# Side-chain choices in a minibinder against an Oligoflexus glycosyl hydrolase

The target was a glycosyl hydrolase 108 family protein from Oligoflexus, or possibly one domain of it. Its site was a helical surface mixing hydrophobic side chains with charged ones.

Target sequence: MKTFDEIIDFIIDNIEGGYANIPWDKGGETNMGISVRAHPELKGRIKDLTRDEAKEIYWDEYWLPADLPSYPEKARLVVFDGAIHHPRDNPLIVQEALNLIGFNVKKDGIVGPITKSALQRLQKKDQLRFVSAYCRMRHEFLRTRRDYPKARNSWDNRVYLTCAAS

Starting minibinder, 66 residues: MKSIIEYLREYFSTGSPGKSKKQIFIDAGYYMLENGKNATDEEKELFKSFMFGEITIDELKEIVLQ

Backbone model:
Amino acid sequence: MKTFDEIIDFIIDNIEGGYANIPWDKGGETNMGISVRAHPELKGRIKDLTRDEAKEIYWDEYWLPADLPSYPEKARLVVFDGAIHHPRDNPLIVQEALNLIGFNVKKDGIVGPITKSALQRLQKKDQLRFVSAYCRMRHEFLRTRRDYPKARNSWDNRVYLTCAAS
Amino acid sequence: MKSIIEYLREYFSTGSPGKSKKQIFIDAGYYMLENGKNATDEEKELFKSFMFGEITIDELKEIVLQ
């Protein structure tokens, strides 16, 4: 699984799901993981959001800004799901994972040229080592979040599913 | 074709001596990922438990060597 289309279809089908409107959820209506709270311009039509429209949002707002094409193919699914779920903290998790497998990048939360060079040097075997390390560091991060006790089943499931599919 | 448990058993017998706990964790995760396509339900549950820290390296070793 290596292209944007393959990866986002997996995430929509297995992680985000279809239309939901949970009355007590501050996020409001969602469809394919796109919320009215994050996209007020979709209010009143979120139920009718097409897959192609959702994928355009994910491409423009998550895939390109996180520079997923610069990641080795085996790492793209787990890193992209993290960029969607915890975009602010995701760069640090990537850096921690690299250092866990033997690199020595600065843990500054910025995926810059030194961090990208380390990612580009990952050989096939080391890409799966990175995936293992990333998913462990991601789980450790999520356990520290205030909402983890409530979200545990959902968050553990998405970490496992993205890790296992890589 | 070796199962995940068989790969891990071999790893703990021959490949892990002298490695740090951090290194062993990464290596075990690699064997679980590389060989996970045909994992049994028991092996999938073992992977989840280990990945989420519900079992330690020593506990994983005990499970696979028995």
């Amino acid at each position: 699984m290596k292209t944007f289309d393959e990866i986002i279809d997996f995430i929509i089908d297995n992680i985000e799901g279809g239309y939901a409107n949970i009355p007590w959820d501050k996020g409001g209506e969602t469809n394919m993981g796109i919320s009215v709270r994050a996209h007020p311009e979709l209010k009143g039509r979120i139920k009718d959001l097409t897959r192609d429209e959702a994928k355009e949002i994910y491409w423009d707002e998550y895939w390109l800004p996180a520079d997923l094409p610069s990641y080795p193919e085996k790492a793209r699914l787990v890193v992209f799901d993290g960029a969607i779920h915890h975009p602010r903290d995701n760069p640090l998790i990537v850096q921690e994972a690299l250092n866990l497998i033997g690199f020595n990048v600065k843990k500054d939360g910025i995926v810059g040229p030194i961090t990208k060079s380390a990612l580009q040097r990952l050989q096939k075997k080391d890409q799966l080592r990175f995936v293992s390390a990333y998913c462990r560091m991601r789980h450790e991060f999520l356990r520290t979040r205030r909402d983890y006790p409530k979200a545990r089943n959902s968050w553990d499931n998405r970490v496992y599913l993205t890790c296992a599919a890589s | 074709m070796k199962s995940i448990i068989e790969y891990l058993r071999e790893y703990f017998s021959t490949g892990s001596p002298g490695k740090s706990k951090k290194q062993i964790f990464i290596d075990a995760g690699y064997y679980m990922l590389e060989n996970g396509k045909n994992a049994t339900d028991e092996e999938k549950e073992l992977f989840k438990s280990f990945m989420f820290g519900e079992i330690t390296i020593d506990e994983l070793k005990e499970i696979v060597l028995q």

Binder helix 2 lay against target L100, I101 and residues from K125 to R136, while helix 3 faced the area around target Y160 and C163. All structures and binding outcomes here are predictions, with no experimental measurements behind them. Each mutant was compared with its parent, the best design up to that point.

## The contact faces of helices 2 and 3

F52→Y made predicted binding much weaker. The phenylalanine had rested against target H139, D156, V159 and Y160, and the mutant could not be placed reliably. The added hydroxyl may have been costly to bury there.

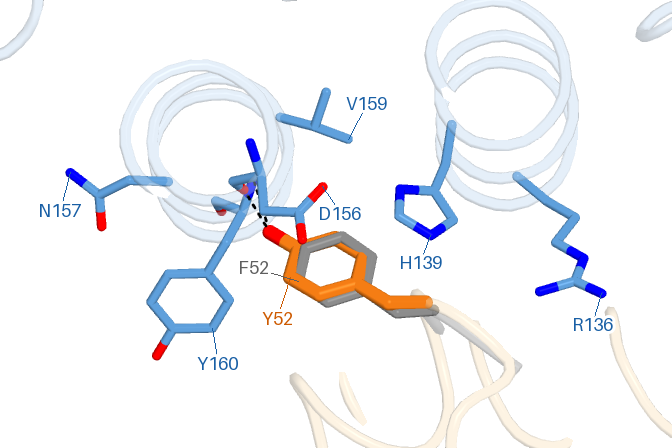
F52→Y near target H139, D156 and Y160, with the old side chain gray, the new one orange and target residues blue. The close-ups each come from a single predicted structure, whose polar contacts are dashed; the discussion ignores those that don't recur across predictions.

I26→K + K48→W came out far behind in the prediction. Binder I26 had touched target L100, I101 and R129, and K48 had lain against target Y160. No dependable pose emerged, and either a charge in a hydrophobic patch or the bulky indole could have been responsible.

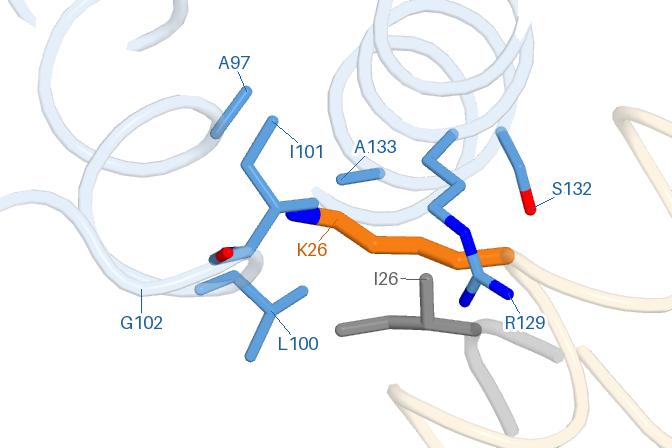
I26→K, overlaid on the parent's pose, near target L100, I101 and R129.

K48→Y alone was predicted to diminish binding sharply. The pose again became uncertain, suggesting that a rigid ring was a poor substitute for lysine's flexible chain beside target Y160.

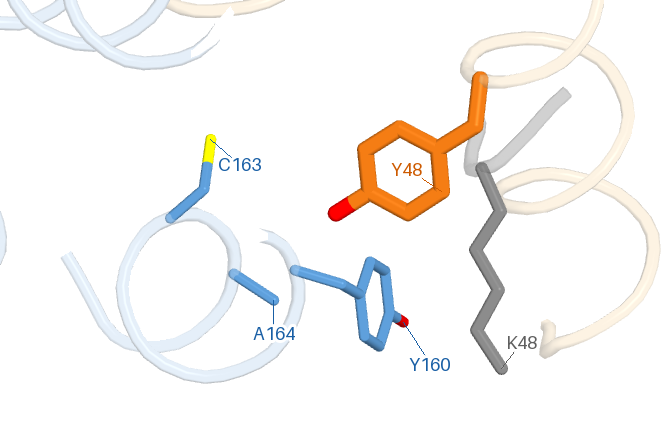
K48→Y, overlaid on the parent's pose, near target Y160, C163 and A164.

F25→S + I26→V came out far ahead in the prediction and became the parent. Serine still touched target R136. Valine kept target L100, exchanged I101 and R129 for A133, and made a backbone hydrogen bond with S132. Binder K22 gained a salt bridge to target E140, while binder F52 lost target V159 and binder E54 lost its bridge to target R152. Smaller side chains plausibly let helix 2 seat better, though neither mutation was tested alone.

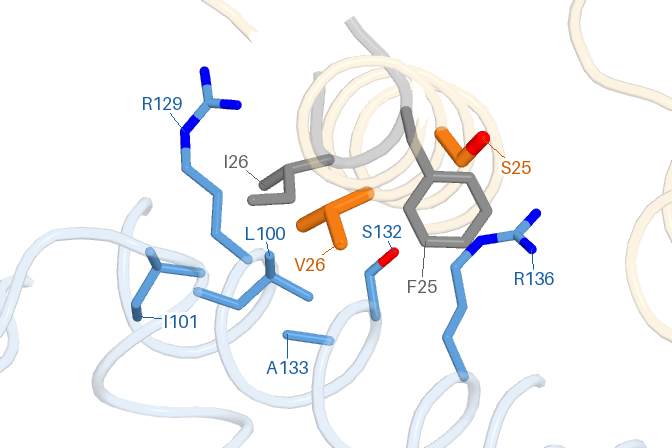
F25→S + I26→V among target L100, S132, A133 and R136.

With G29→K + F52→K, predicted binding was far weaker. Binder G29 had only grazed target S132, while F52 had leaned on target D156 and Y160. Neither lysine found a lasting partner, and the binder shifted, losing the hydrogen bond to target S132, the salt bridge from its D27 to target R129, and the contact of its L33 with target V131.

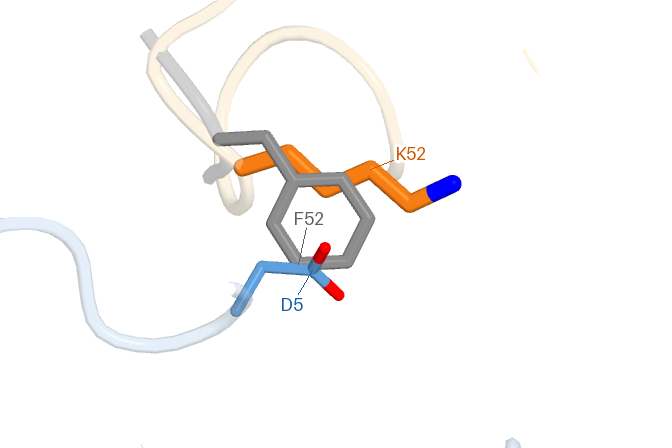
F52→K, with the parent overlaid on the new pose, and target D5.

## Helix 2 and the surface around target S132

L33→I was predicted to boost binding and was carried forward. Both isomers touched target V131, S132 and C163, so the contacts did not explain the gain. The β-branched shape may simply have fitted better.

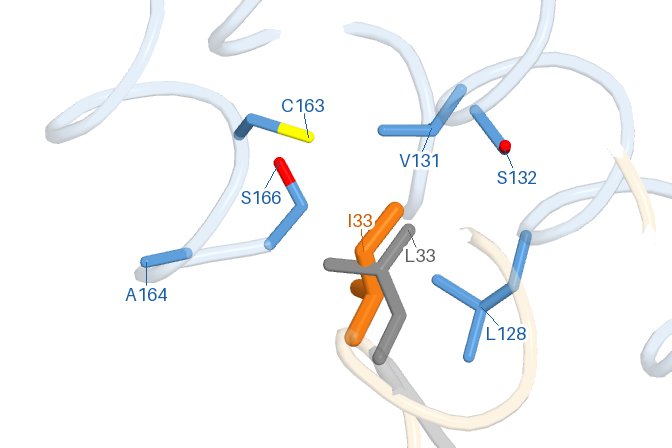
L33→I beside target V131, S132 and C163.

Y30→K fell far behind in the prediction. Tyrosine had lain across target K125, L128 and R129, whereas lysine held no stable contact and the binder adopted another pose. A ring can cover the aliphatic stems of those basic residues, while another positive charge was probably repelled.

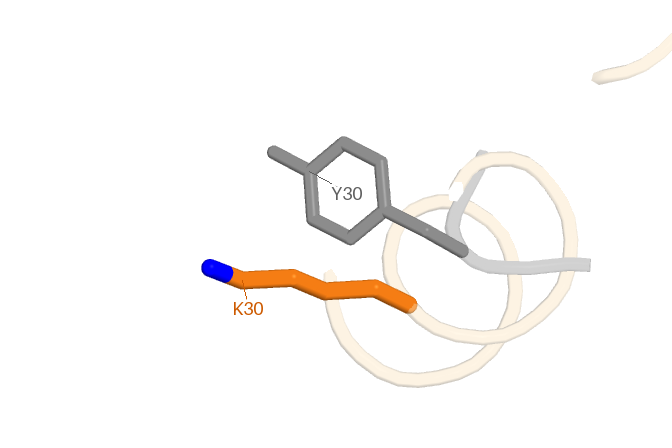
Y30→K, with the parent overlaid on the new pose and no target residue near enough to draw.

V26→W greatly weakened predicted binding. Valine had fitted against target L100 and A133, close to S132, and tryptophan gave no trustworthy pose. The indole was probably too large for where the helices met.

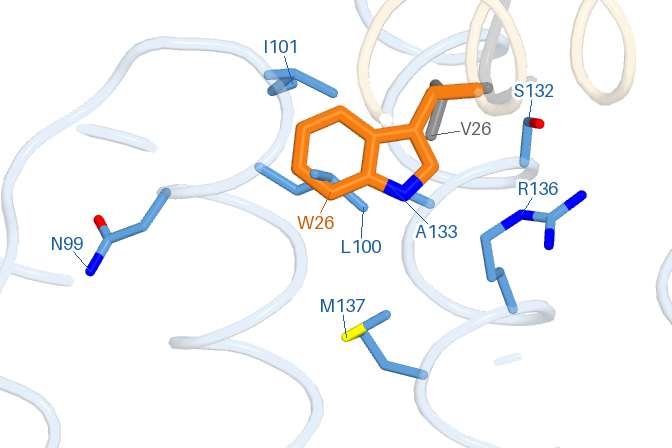
V26→W, overlaid on the parent's pose, near target L100, S132 and A133.

K22→I + F47→M came out behind in the prediction. Isoleucine kept target L100 but lost M137 and the salt bridge to E140, while methionine preserved the contact with target Y160. The missing charge pair was a likely cause, although removing the ring at 47 could also have mattered.

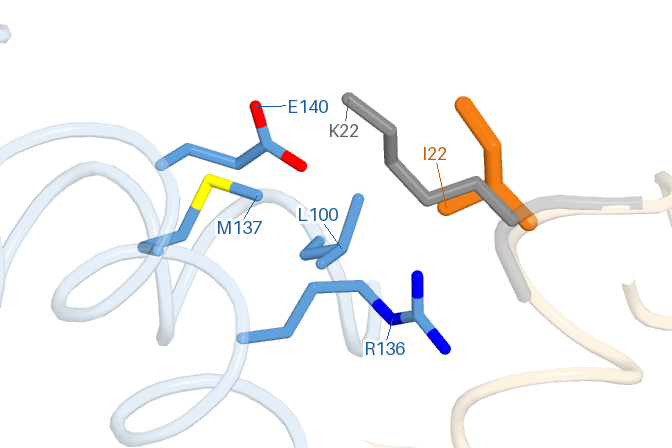
K22→I beside target L100, M137 and E140.

Predicted binding was much weaker for K22→L + V26→D, which had no reliable pose. Leucine could not form a salt bridge with target E140, and aspartate would have put a charge against nonpolar target L100 and A133.

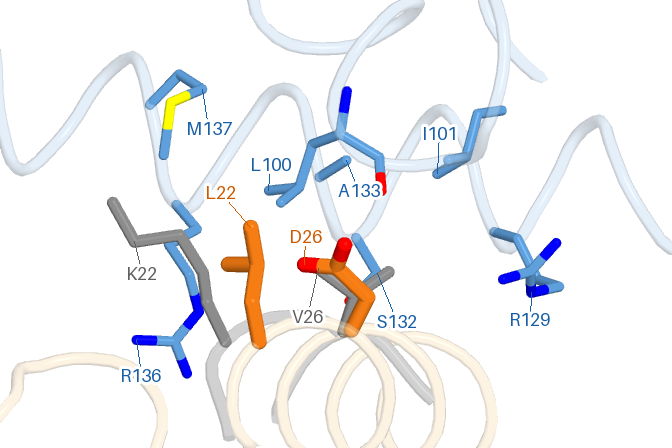
K22→L + V26→D, overlaid on the parent's pose, near target L100, A133 and M137.

## The patches around target R129 and Y160

Y30→V + K48→F was predicted to diminish binding greatly. Valine kept target L128 and R129 but not K125, and phenylalanine reached target D156 as well as Y160. Binder V26 and F52 also gained contacts, including a backbone hydrogen bond between F52 and target H139. However, binder M51 came away from target V159, Y160 and C163, a loss that may have outweighed those additions.

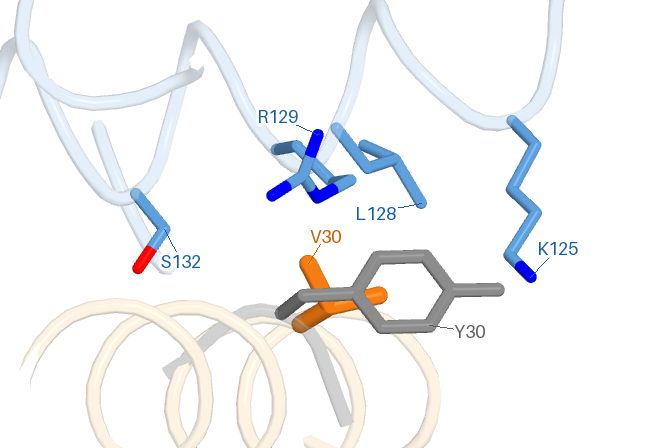
Y30→V beside target K125, L128 and R129.

V26→D + F50→Y landed far behind in the prediction, without a convincing pose. Binder F50 had only brushed target R136, so the likelier problem was burying aspartate against target L100 and A133, though the two effects were not separated.

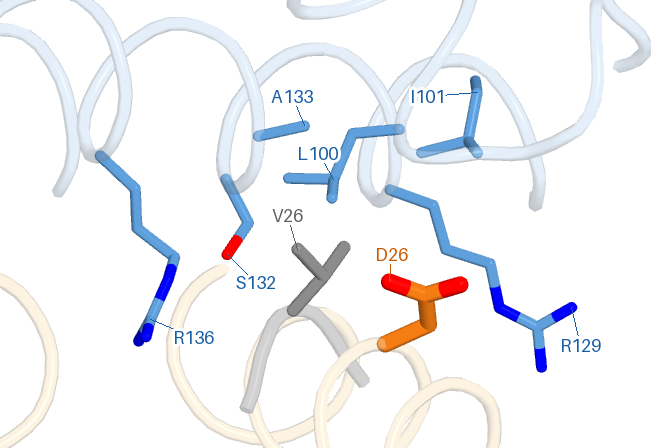
V26→D near target L100, S132 and A133.

K48→T left predicted binding much weaker. Threonine still touched target Y160, but binder M51 again lost target V159, Y160 and C163. Since this was a single mutation, it suggested that lysine helped hold the neighboring turn of helix 3 against the target.

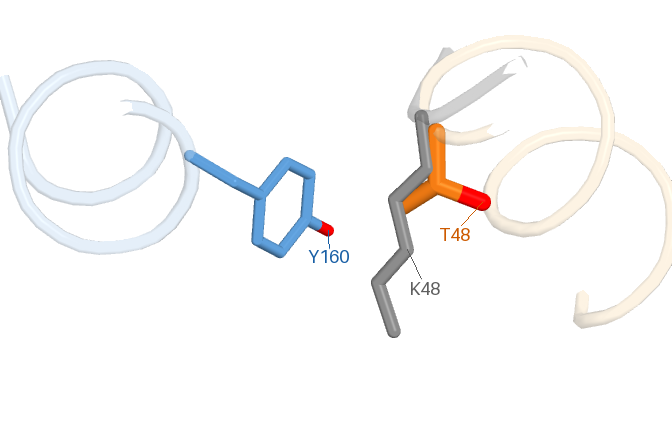
K48→T beside target Y160.

The prediction put D27→W + M51→L far behind the parent. Tryptophan lay against target K125 and R129 but gave up the salt bridge to R129. Leucine kept target V159 and Y160 without reaching C163. Either loss could have mattered, and a new contact between binder V26 and target R129 did not compensate.

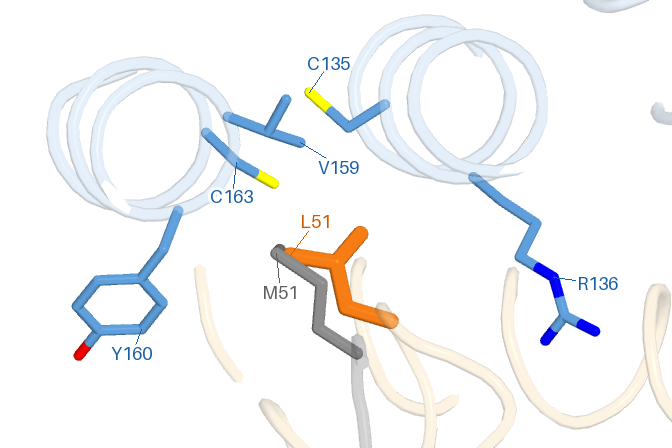
M51→L among target V159, Y160 and C163.

V26→M + Y30→F gave far weaker predicted binding and an unresolved pose. Methionine may have crowded target L100 and A133, while phenylalanine removed a hydroxyl from the ring facing target K125, L128 and R129.

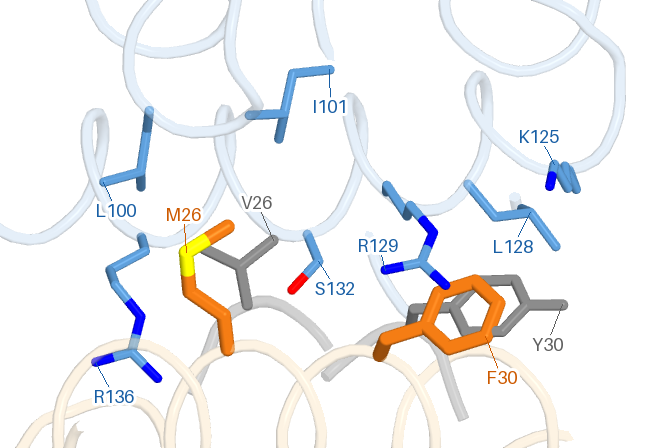
V26→M + Y30→F near target L100, K125, L128 and R129.

V26→F + K44→T was predicted to diminish binding severely, and no credible pose was found. Binder K44 had made only glancing contact with target Y160, so crowding at 26 seemed the better explanation, in line with tryptophan there.

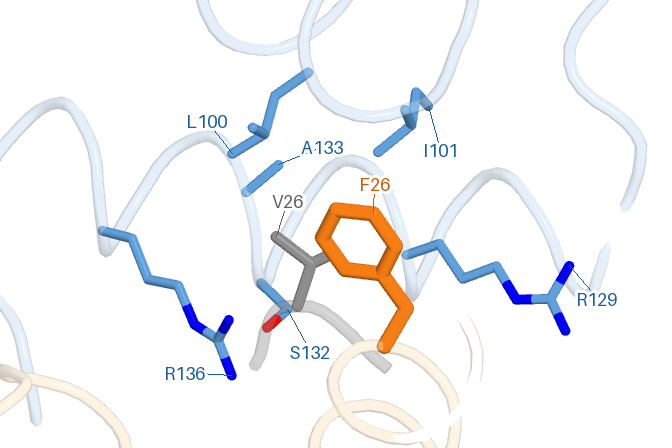
V26→F near target L100, S132 and A133.

Y30→D + K44→M also came out far behind in the prediction, with its placement uncertain. Aspartate might seem suited to target K125 and R129, but it offered little surface to cover them or L128. That probably mattered more than the peripheral change at 44.

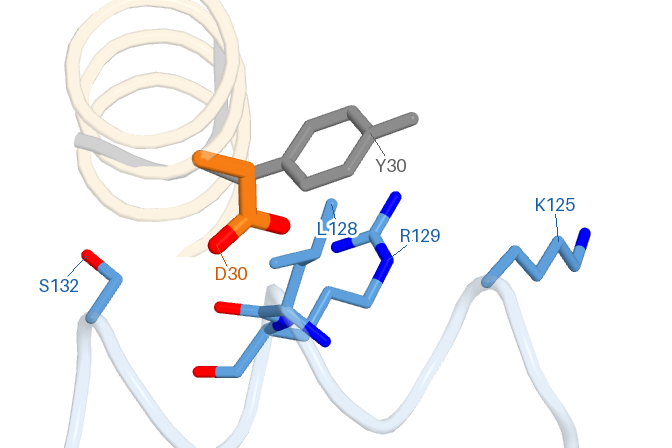
Y30→D near target K125, L128 and R129.

## The connecting loop and its flanking helices

With G36→L + F52→L, predicted binding was stronger, and this mutant became the parent. Glycine had made no lasting contact from the loop, whereas L36 reached target A164. Binder L52 touched target H139 and D156 instead of D156 and Y160. Binder F47 gained target C163, and binder I33 lost target V131. Extra hydrophobic coverage from the loop may have helped, but the gain belonged to the pair.

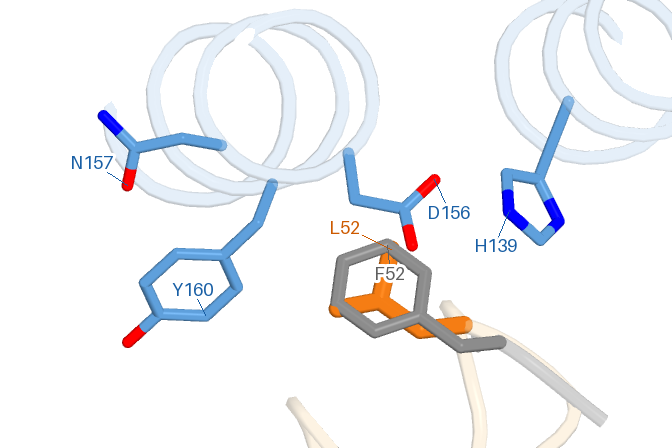
F52→L beside target H139, D156 and Y160.

S25→Y + Y30→H made predicted binding much weaker. Tyrosine still touched target R136, and histidine retained the parent's contacts with target L128 and R129 while adding a backbone hydrogen bond to S132. The contacts did not account for the drop, though renewed bulk at 25 or a smaller, more polar ring at 30 might have.

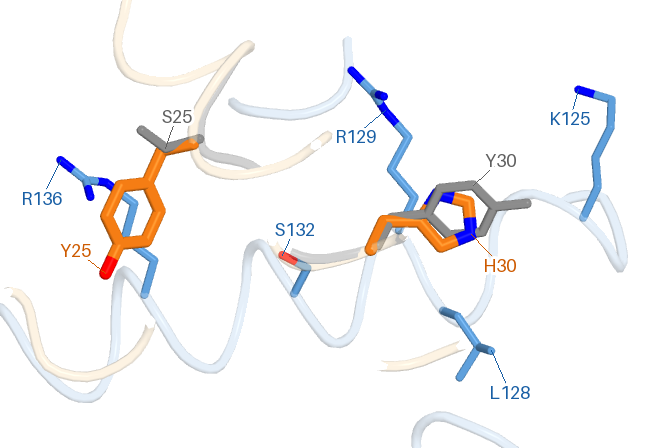
S25→Y + Y30→H near target L128, R129, S132 and R136.

## The interface as a whole

The best design carried F25→S + I26→V + L33→I + G36→L + F52→L. It came out far ahead of the start in the prediction, with a confidently modelled interface.

Final sequence: MKSIIEYLREYFSTGSPGKSKKQISVDAGYYMIENLKNATDEEKELFKSFMLGEITIDELKEIVLQ

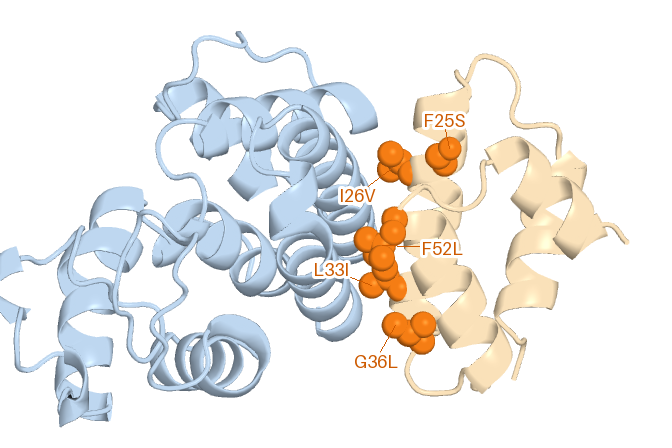
The final complex, with the target pale blue, the binder pale orange and side chains that differ from the start as orange spheres.

On binder helix 2, the predictions favored a compact pairing of serine at 25 and valine at 26, close to target R136, L100 and S132. They preferred tyrosine at 30 over target L128 and R129, and isoleucine at 33 against target S132 and C163. Binder K22 and D27 supplied salt bridges to target E140 and R129.

In the loop and helix 3, they favored leucines at 36 and 52 together, with F47, a flexible K48 and M51 covering the patch around target Y160 and C163. The changes to avoid, some seen only in pairs, were bulk or charge at 26, replacing Y30 or K48, tyrosine or lysine at 52, and anything that broke those salt bridges or pulled M51 off the target.